A protein surface that mixes aromatic rings and cysteines with acidic side chains poses a double problem. A binder has to shield the nonpolar groups from water while leaving the charged ones solvated or supplied with hydrogen bonds. The surface here is a stretch of helices and loops on a CarD-like/TRCF RNAP-interacting domain-containing protein from Lachnospiraceae, and the binder is a nanobody (VHH). All structures and outcomes below are computed rather than measured, so real binding may differ.

Target sequence, possibly one domain of the protein: MKTYHIGEKVVHCPEGVCEVEDICQIEMNKIKKYYYRLKPIQSNVKVVYIPIDKIEMHVRPLKTKQELEKIFCIEPEEQLICYRNPQKRMDIQNQAVREDDAVMLIQLIKMYRRKRQKNHISLGDARWLKEAECYLFSEMSEVLECDYNFLLQCAQYNQKIECA

Starting nanobody: DVQLVESGGGLVQPGGSLRLSCAASESNLSDYVMAWYRQGPGEQRELVAVIFSSGLTIYADSVKGRFTISRDNAKNMVYLLMSNLRPEDTAVYYCNRDDEPPWGQGTQVTVSS

Structure prediction before any mutation:
Amino acid sequence: MKTYHIGEKVVHCPEGVCEVEDICQIEMNKIKKYYYRLKPIQSNVKVVYIPIDKIEMHVRPLKTKQELEKIFCIEPEEQLICYRNPQKRMDIQNQAVREDDAVMLIQLIKMYRRKRQKNHISLGDARWLKEAECYLFSEMSEVLECDYNFLLQCAQYNQKIECA
Amino acid sequence: DVQLVESGGGLVQPGGSLRLSCAASESNLSDYVMAWYRQGPGEQRELVAVIFSSGLTIYADSVKGRFTISRDNAKNMVYLLMSNLRPEDTAVYYCNRDDEPPWGQGTQVTVSS
């Protein structure tokens, strides 16, 4: 059973990096249970409560610097095409977040940010993009010790990246 | 409060080379993501190259293959080696951490025959 300590950083799906703010007892319907109280560091959500016995279903440890740098280098493949059907597109996008598919996430984020520089994107795609950025790039910012918005700016440059 | 000082600019002919330097007086650059930017006449400042603490590098398409960003942690320096310079590389070059103020004075690179 994985336990987390107050002050520890974790990754919540879908709110991104959170700090463990407290471990507290909450009574609901005369049942007392222990919860982690998590504070997302980049999201507009102020607090997330997760029962201690469910914590592994909702959070994971941060990835390593090496893993995140490898992910950051990934460029969108040509066949990574935005489907015309909005529901199919949204299903694929939501699955990427739900399953922590970082390879798909970074490709979609780069594609949408670069497309938005030249054209409008749908409101649904823009909303998803903001959530996906928060999820993946809050973790990158924390682990790489680099500003969140700076990393997003780097991702939108149309360049061939040389990774060592 | 980190002060960054750019140097190494000058006037060169097309096809020439220059090495720009970025120095910090009060903090250890080796722990940070560092970047070079440039601003041409009448243009907005644009990102040129980035170096991560791990040594990972990123380049803008316009300079890929011609420019090399590097760091020397022993000297607390970040460099930009510019090769095969073109007139469109003429700009003031800036070094910074996170696209955050304050910006230094920069170093002028002029590529002209």
């Amino acid at each position: 059973m994985k336990t987390y300590h107050i002050g520890e950083k974790v990754v919540h799906c879908p709110e991104g990096v959170c700090e463990v703010e407290d471990i507290c007892q909450i009574e609901m319907n005369k049942i007392k249970k222990y919860y982690y109280r998590l504070k997302p560091i980049q999201s507009n959500v102020k607090v997330v409560y997760i029962p201690i016995d469910k914590i592994e279903m909702h959070v994971r440890p941060l990835k390593t610097k090496q893993e995140l740098e490898k992910i950051f280098c990934i460029e969108p493949e040509e066949q990574l095409i935005c489907y015309r059907n909005p529901q199919k597109r949204m299903d694929i996008q939501n699955q990427a977040v739900r399953e922590d598919d970082a390879v798909m996430l970074i490709q979609l984020i780069k594609m949408y940010r670069r497309k938005r520089q030249k054209n409008h994107i749908s409101l649904g795609d823009a909303r998803w993009l903001k959530e996906a950025e928060c999820y993946l790039f809050s973790e990158m910012s924390e682990v790489l010790e680099c500003d969140y918005n700076f990393l997003l700016q780097c991702a939108q440059y149309n360049q061939k990246i040389e990774c060592a | 409060d980190v002060q960054l000082v750019e140097s190494g600019g000058g006037l060169v002919q097309p096809g020439g080379s220059l090495r720009l330097s970025c120095a910090a007086s009060e903090s250890n650059l080796s722990d940070y993501v560092m970047a070079w930017y440039r601003q041409g006449p009448g243009e907005q400042r644009e990102l040129v190259a980035v170096i991560f603490s791990s040594g990972l590098t990123i380049y803008a398409d316009s300079v890929k293959g011609r420019f090399t960003i590097s760091r020397d942690n022993a000297k607390n320096m970040v460099y930009l080696l510019m090769s095969n310079l073109r007139p469109e590389d003429t700009a003031v070059y800036y070094c910074n951490r996170d696209d955050e103020p304050p910006w230094g004075q920069g170093t002028q690179v002029t590529v002209s025959s």

Residues are numbered sequentially along each chain, not by an antibody scheme. Every substitution is in the binder and is made on the working design, the best sequence so far. At first this is the starting nanobody, which the calculation cannot place reliably on the target.

## Candidate 1: F52Y/G55Y

F52Y/G55Y, in CDR2, is disfavored by the calculation. The pair adds a hydroxyl to one ring and puts a second ring in place of a flexible glycine. Neither sequence has a trustworthy position on the target, so no contact explains the loss.

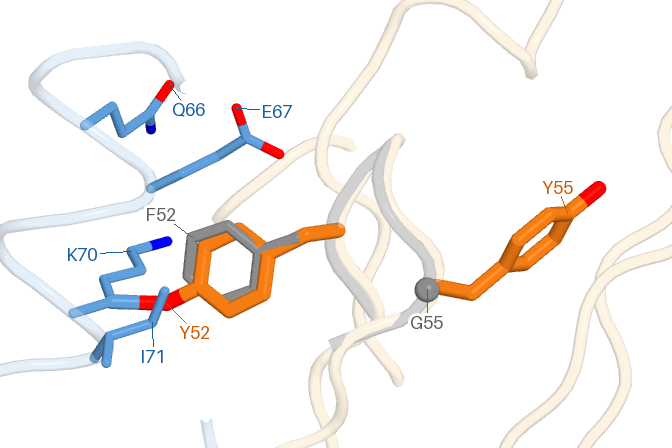
F52Y/G55Y near target Q66, E67, K70 and I71, with the old binder laid onto the new pose; old side chains are gray, new ones orange and target residues blue. In every panel, a dashed line is a polar contact in that particular model; some don't hold up in repeat predictions, and the text doesn't count them.

## Candidate 2: D98I

With D98I, in CDR3, predicted affinity is lower. A carboxylate gives way to a branched hydrocarbon, but the binding geometry is uncertain both before and after. The starting sequence remains the working design.

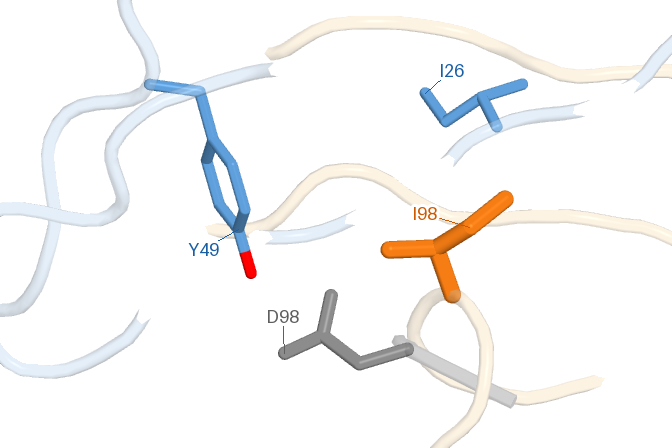
D98I with target I26 and Y49, the old binder overlaid on the new pose.

## Candidate 3: V50Y/S53Y

V50Y/S53Y is expected to be a weaker binder. Two small CDR2 side chains become large aromatic ones, and the complex remains ill defined. The effects of the two tyrosines cannot be separated, and both are dropped.

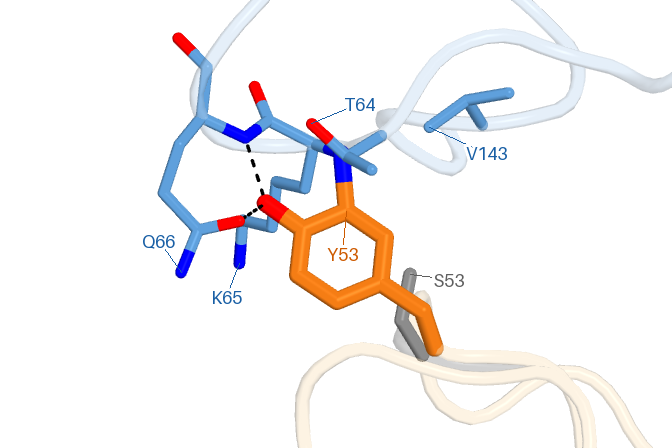
S53Y with target T64, K65, Q66 and V143, the old binder overlaid on the new pose.

## Candidate 4: A35F

The calculation disfavors A35F, in CDR1. Phenylalanine needs much more room than alanine, but without a dependable pose for either sequence, the cause of the loss stays open. Binder A35 is retained.

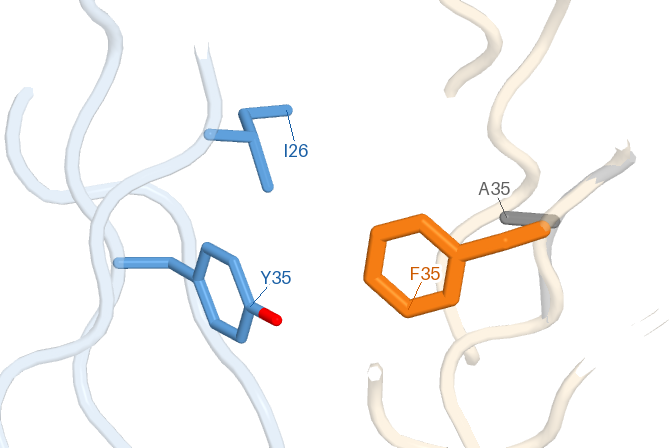
A35F with target I26 and Y35, the old binder superimposed on the new pose.

## Candidate 5: G55L

G55L leaves predicted affinity about the same. Leucine adds nonpolar surface to CDR2 and restricts its backbone, yet the nanobody still finds no well-defined place on the target. The substitution is not carried forward.

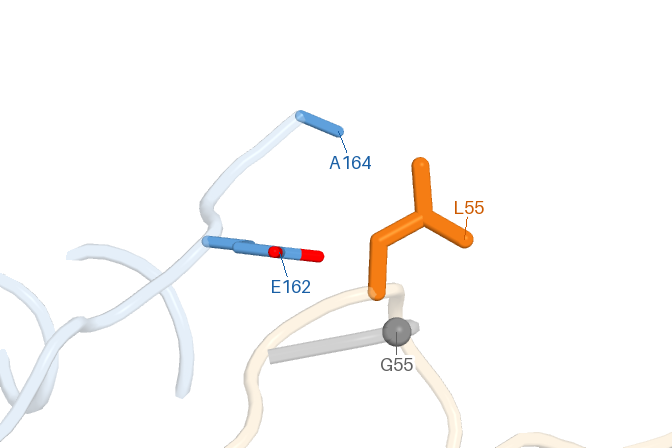
G55L with target E162 and A164, the old binder laid onto the new pose.

## Candidate 6: F52S/I58Y

For F52S/I58Y, predicted affinity is lower. CDR2 loses a ring at one position and gains one at another. The placement is too uncertain to assign the loss to either change, and the working design stays as it is.

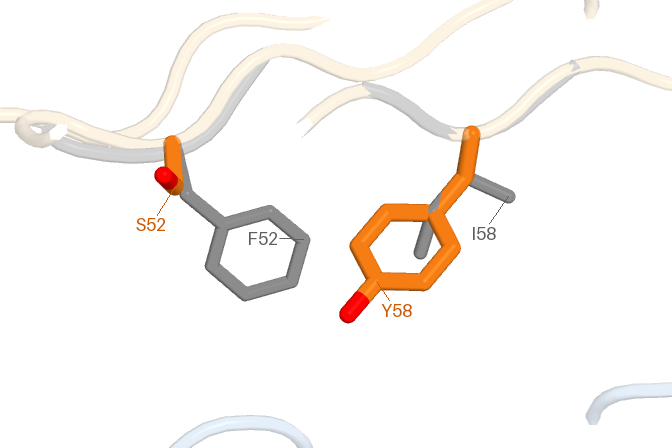
F52S/I58Y with the old binder laid onto the new pose and no target residue close enough to be drawn.

## Candidate 7: T57L

T57L is neither favored nor disfavored by the calculation. This CDR2 position trades a hydroxyl-bearing side chain for a larger hydrocarbon, with no reliable contacts to compare. Binder T57 stays.

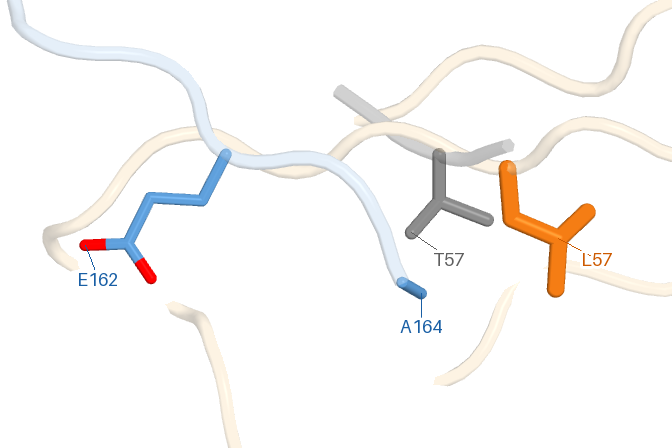
T57L with target E162 and A164.

## Candidate 8: V50M/I58F

V50M/I58F is expected to be a weaker binder than the starting sequence. Both CDR2 side chains grow while remaining nonpolar. The added bulk does not settle the nanobody into a credible pose, so the result has no structural explanation, and the pair is discarded.

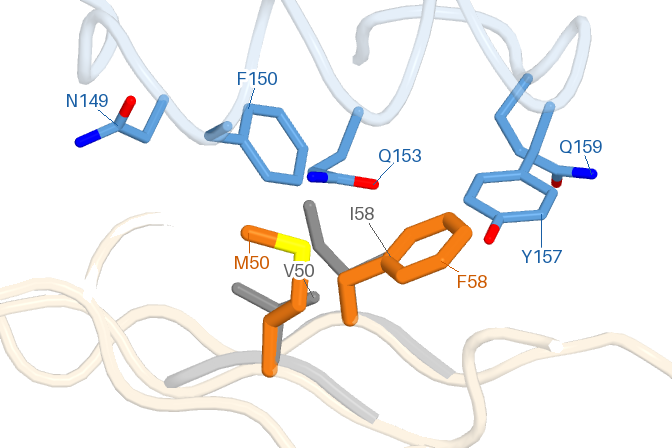
V50M/I58F with target N149, F150, Q153, Y157 and Q159, the old binder overlaid on the new pose.

## Candidate 9: L56W

L56W, in CDR2, is favored by the calculation. With leucine there is no dependable pose, whereas with tryptophan the complex becomes well defined and binder W56 rests against target C163. The broad indole ring is a plausible partner for a polarizable sulfur, though this contact alone may not explain why the whole interface settles. L56W joins the working design.

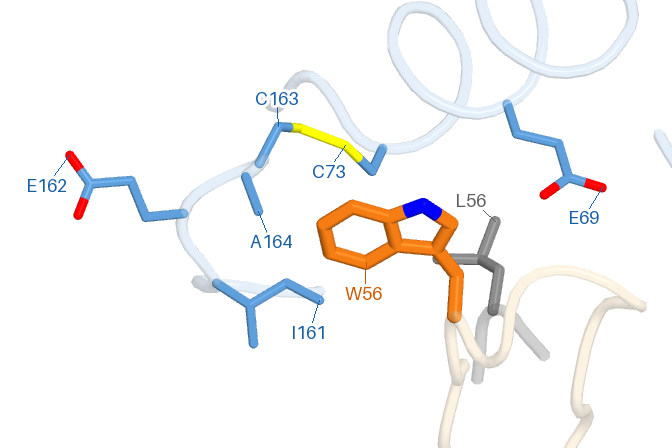
L56W with target E69, C73, I161, E162, C163 and A164.

## Candidate 10: A35Y

With A35Y, predicted affinity is much lower. In the working design, the methyl group of binder A35 lies against the ring of target F150. With tyrosine there, the nanobody can no longer be placed reliably. A likely reading is that F150 needs the space that alanine leaves free, which also fits the earlier loss with A35F. Alanine stays.

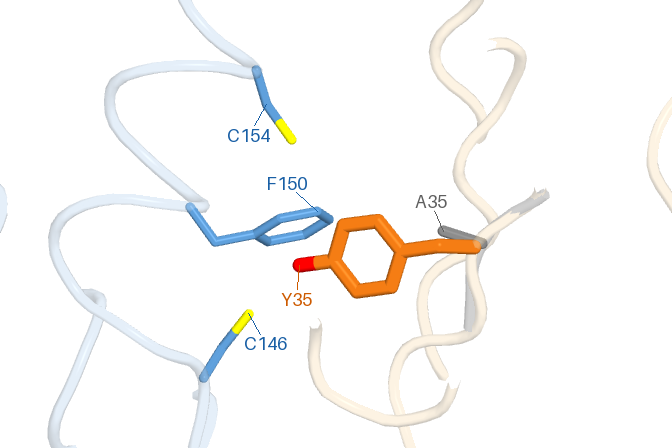
A35Y with target C146, F150 and C154, the variant laid onto the earlier design's pose.

## Candidate 11: Y59R/R97K

Y59R/R97K is disfavored by the calculation. Beforehand, the backbone of binder Y59 in CDR2 hydrogen-bonds to target Q159, and binder R97 in CDR3 only grazes target E145. Afterward the pose is uncertain. Arginine could in principle keep a backbone bond and lysine preserves the positive charge, so these contacts do not readily explain the loss. Neither substitution is kept.

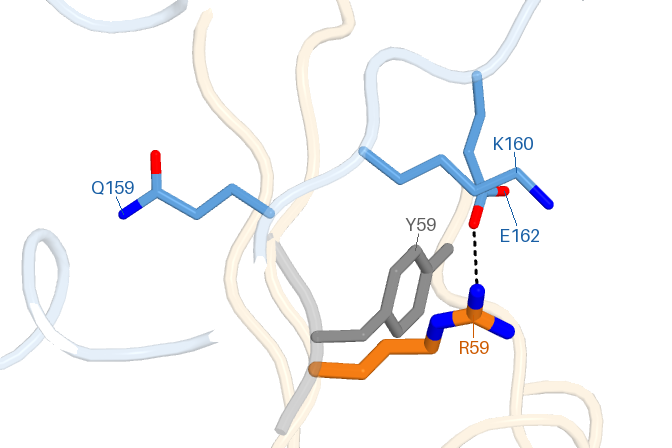
Y59R with target Q159, K160 and E162.

## Candidate 12: A35P/R97T

A35P/R97T is expected to be a much weaker binder. It alters both the residue that meets target F150 and the one that brushes target E145, and the defined pose disappears. Proline lacks a backbone NH and may disturb the strand around position 35, while threonine removes a positive charge near an acidic loop. Either could be responsible, and the working design is unchanged.

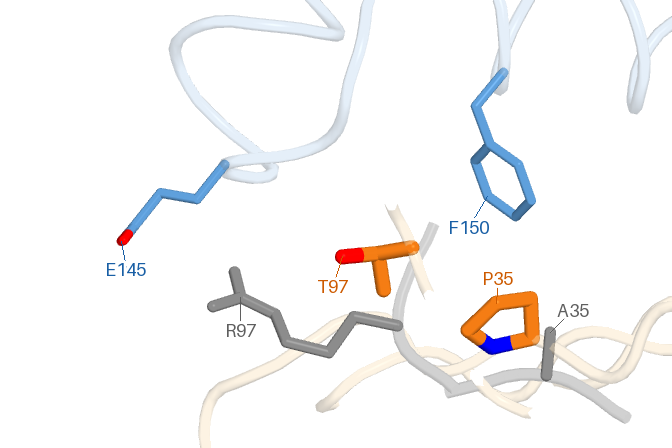
A35P/R97T with target E145 and F150.

## Candidate 13: S53T/D98G

With S53T/D98G, predicted affinity is much higher. In CDR2, binder S53 already hydrogen-bonds to target E69. T53 keeps that bond, adds one from its backbone and also nestles against the glutamate, as suits a residue with both a hydroxyl and a methyl group.

In CDR3, the side chain of binder D98 hydrogen-bonds to the backbone of target D147 and lies against D147 and F150. G98 instead bonds to D147 backbone to backbone. Its neighbors also engage: binder E100 hydrogen-bonds to the D147 backbone, and binder D99 reaches target F150, although this brings its negative charge close to that of D147. Binder V33 loses contact with target C146.

Glycine may let CDR3 fit more closely along the target loop while threonine improves the fit around E69, but neither is tested alone. Both enter the working design alongside L56W.

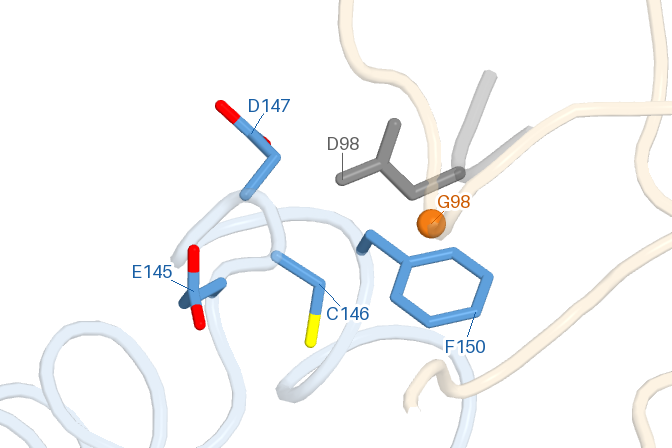
D98G with target E145, C146, D147 and F150.

## Candidate 14: W56I

The calculation disfavors W56I. In the current pose, binder W56 spans target F72, C73 and Q159. Isoleucine keeps C73 and picks up target I161 but gives up F72 and Q159, and binder T53 loses its close packing with target E69. Since leucine also fares worse than tryptophan here, the position seems to benefit from a broad ring more than from nonpolar character alone. W56 is retained.

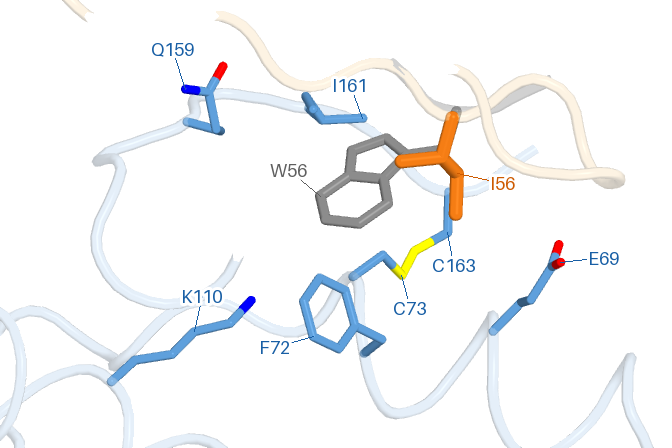
W56I with target E69, F72, C73, K110, Q159, I161 and C163.

## Candidate 15: V50Y

V50Y is expected to be a much weaker binder. Binder V50, like A35, sits against target F150, and with tyrosine the pose becomes unreliable. Crowding around F150 is a reasonable inference. It agrees with the losses for the earlier pairs containing V50Y and V50M, although those do not isolate this position. Valine stays.

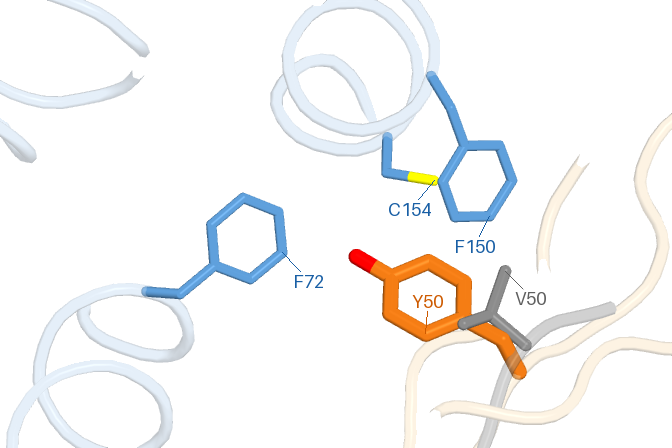
V50Y with target F72, F150 and C154.

## Candidate 16: D99G

For D99G, in CDR3, predicted affinity is higher. Binder D99 leans on target F150 but holds its carboxylate near that of target D147. Glycine removes this charge and makes only glancing contact with either residue. Meanwhile binder V33 regains target C146, and binder E100 settles against D147. Relief of repulsion, perhaps helped by a more flexible loop, appears to outweigh the lost packing. D99G is carried forward.

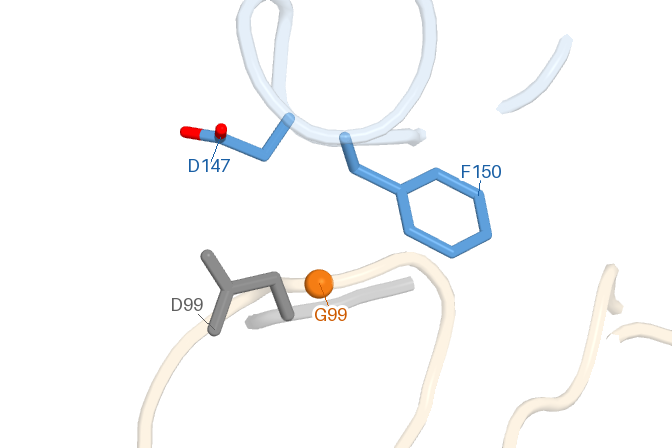
D99G with target D147 and F150.

## The resulting design

The best design overall is S53T/L56W/D98G/D99G. It is expected to be a much stronger binder than the starting nanobody, and its interface is predicted with confidence.

Final sequence: DVQLVESGGGLVQPGGSLRLSCAASESNLSDYVMAWYRQGPGEQRELVAVIFTSGWTIYADSVKGRFTISRDNAKNMVYLLMSNLRPEDTAVYYCNRGGEPPWGQGTQVTVSS

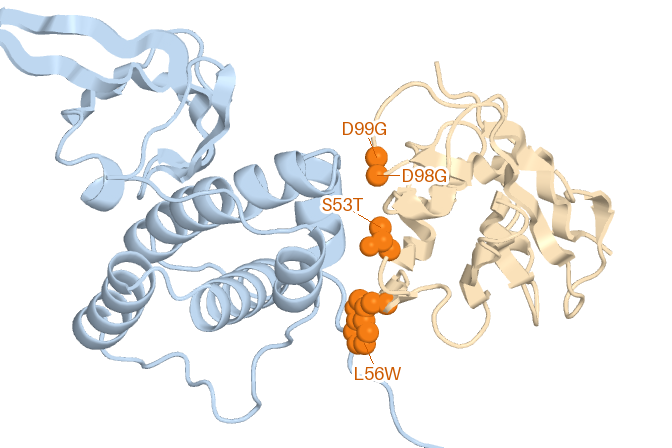
The whole final complex, with the target pale blue, the binder pale orange and the side chains that differ from the start as orange spheres.

## What this target wants from a binder

The predictions favor a nonpolar cradle for target F150, formed by binder V33, A35 and V50 together with framework Y37 and L47. Positions 35 and 50 do best with their compact alanine and valine. Nearby, binder F52 and I58 cover target F72, and I58 extends to target C154, Y157 and Q159. At position 56, tryptophan is favored over leucine and isoleucine. Its partners shift between models, and in the final one it rests on target C73.

At the acidic parts of the site, the calculation prefers small neutral residues and backbone hydrogen bonds. Binder T53 and S54 hold target E69 through both their hydroxyls and their main chain. Glycines at binder positions 98 and 99 suit the loop around target D147, with G98 bonding to its backbone, though the evidence for T53 and G98 comes only as a pair. Binder E100 also bonds to that backbone despite a nearby like charge, a compromise that no candidate tests. Elsewhere, binder A60 and D61 lie against target Y157, the backbone of binder Y59 bonds to target Q159, and binder K64 bonds to the backbone of target N158.

The predictions argue against aromatic bulk at binder positions 35 and 50, a smaller aliphatic residue at 56, and an aspartate at 99 beside target D147. Paired substitutions involving binder F52, I58, Y59, R97 or a proline at 35 are also disfavored, although their individual costs remain unresolved.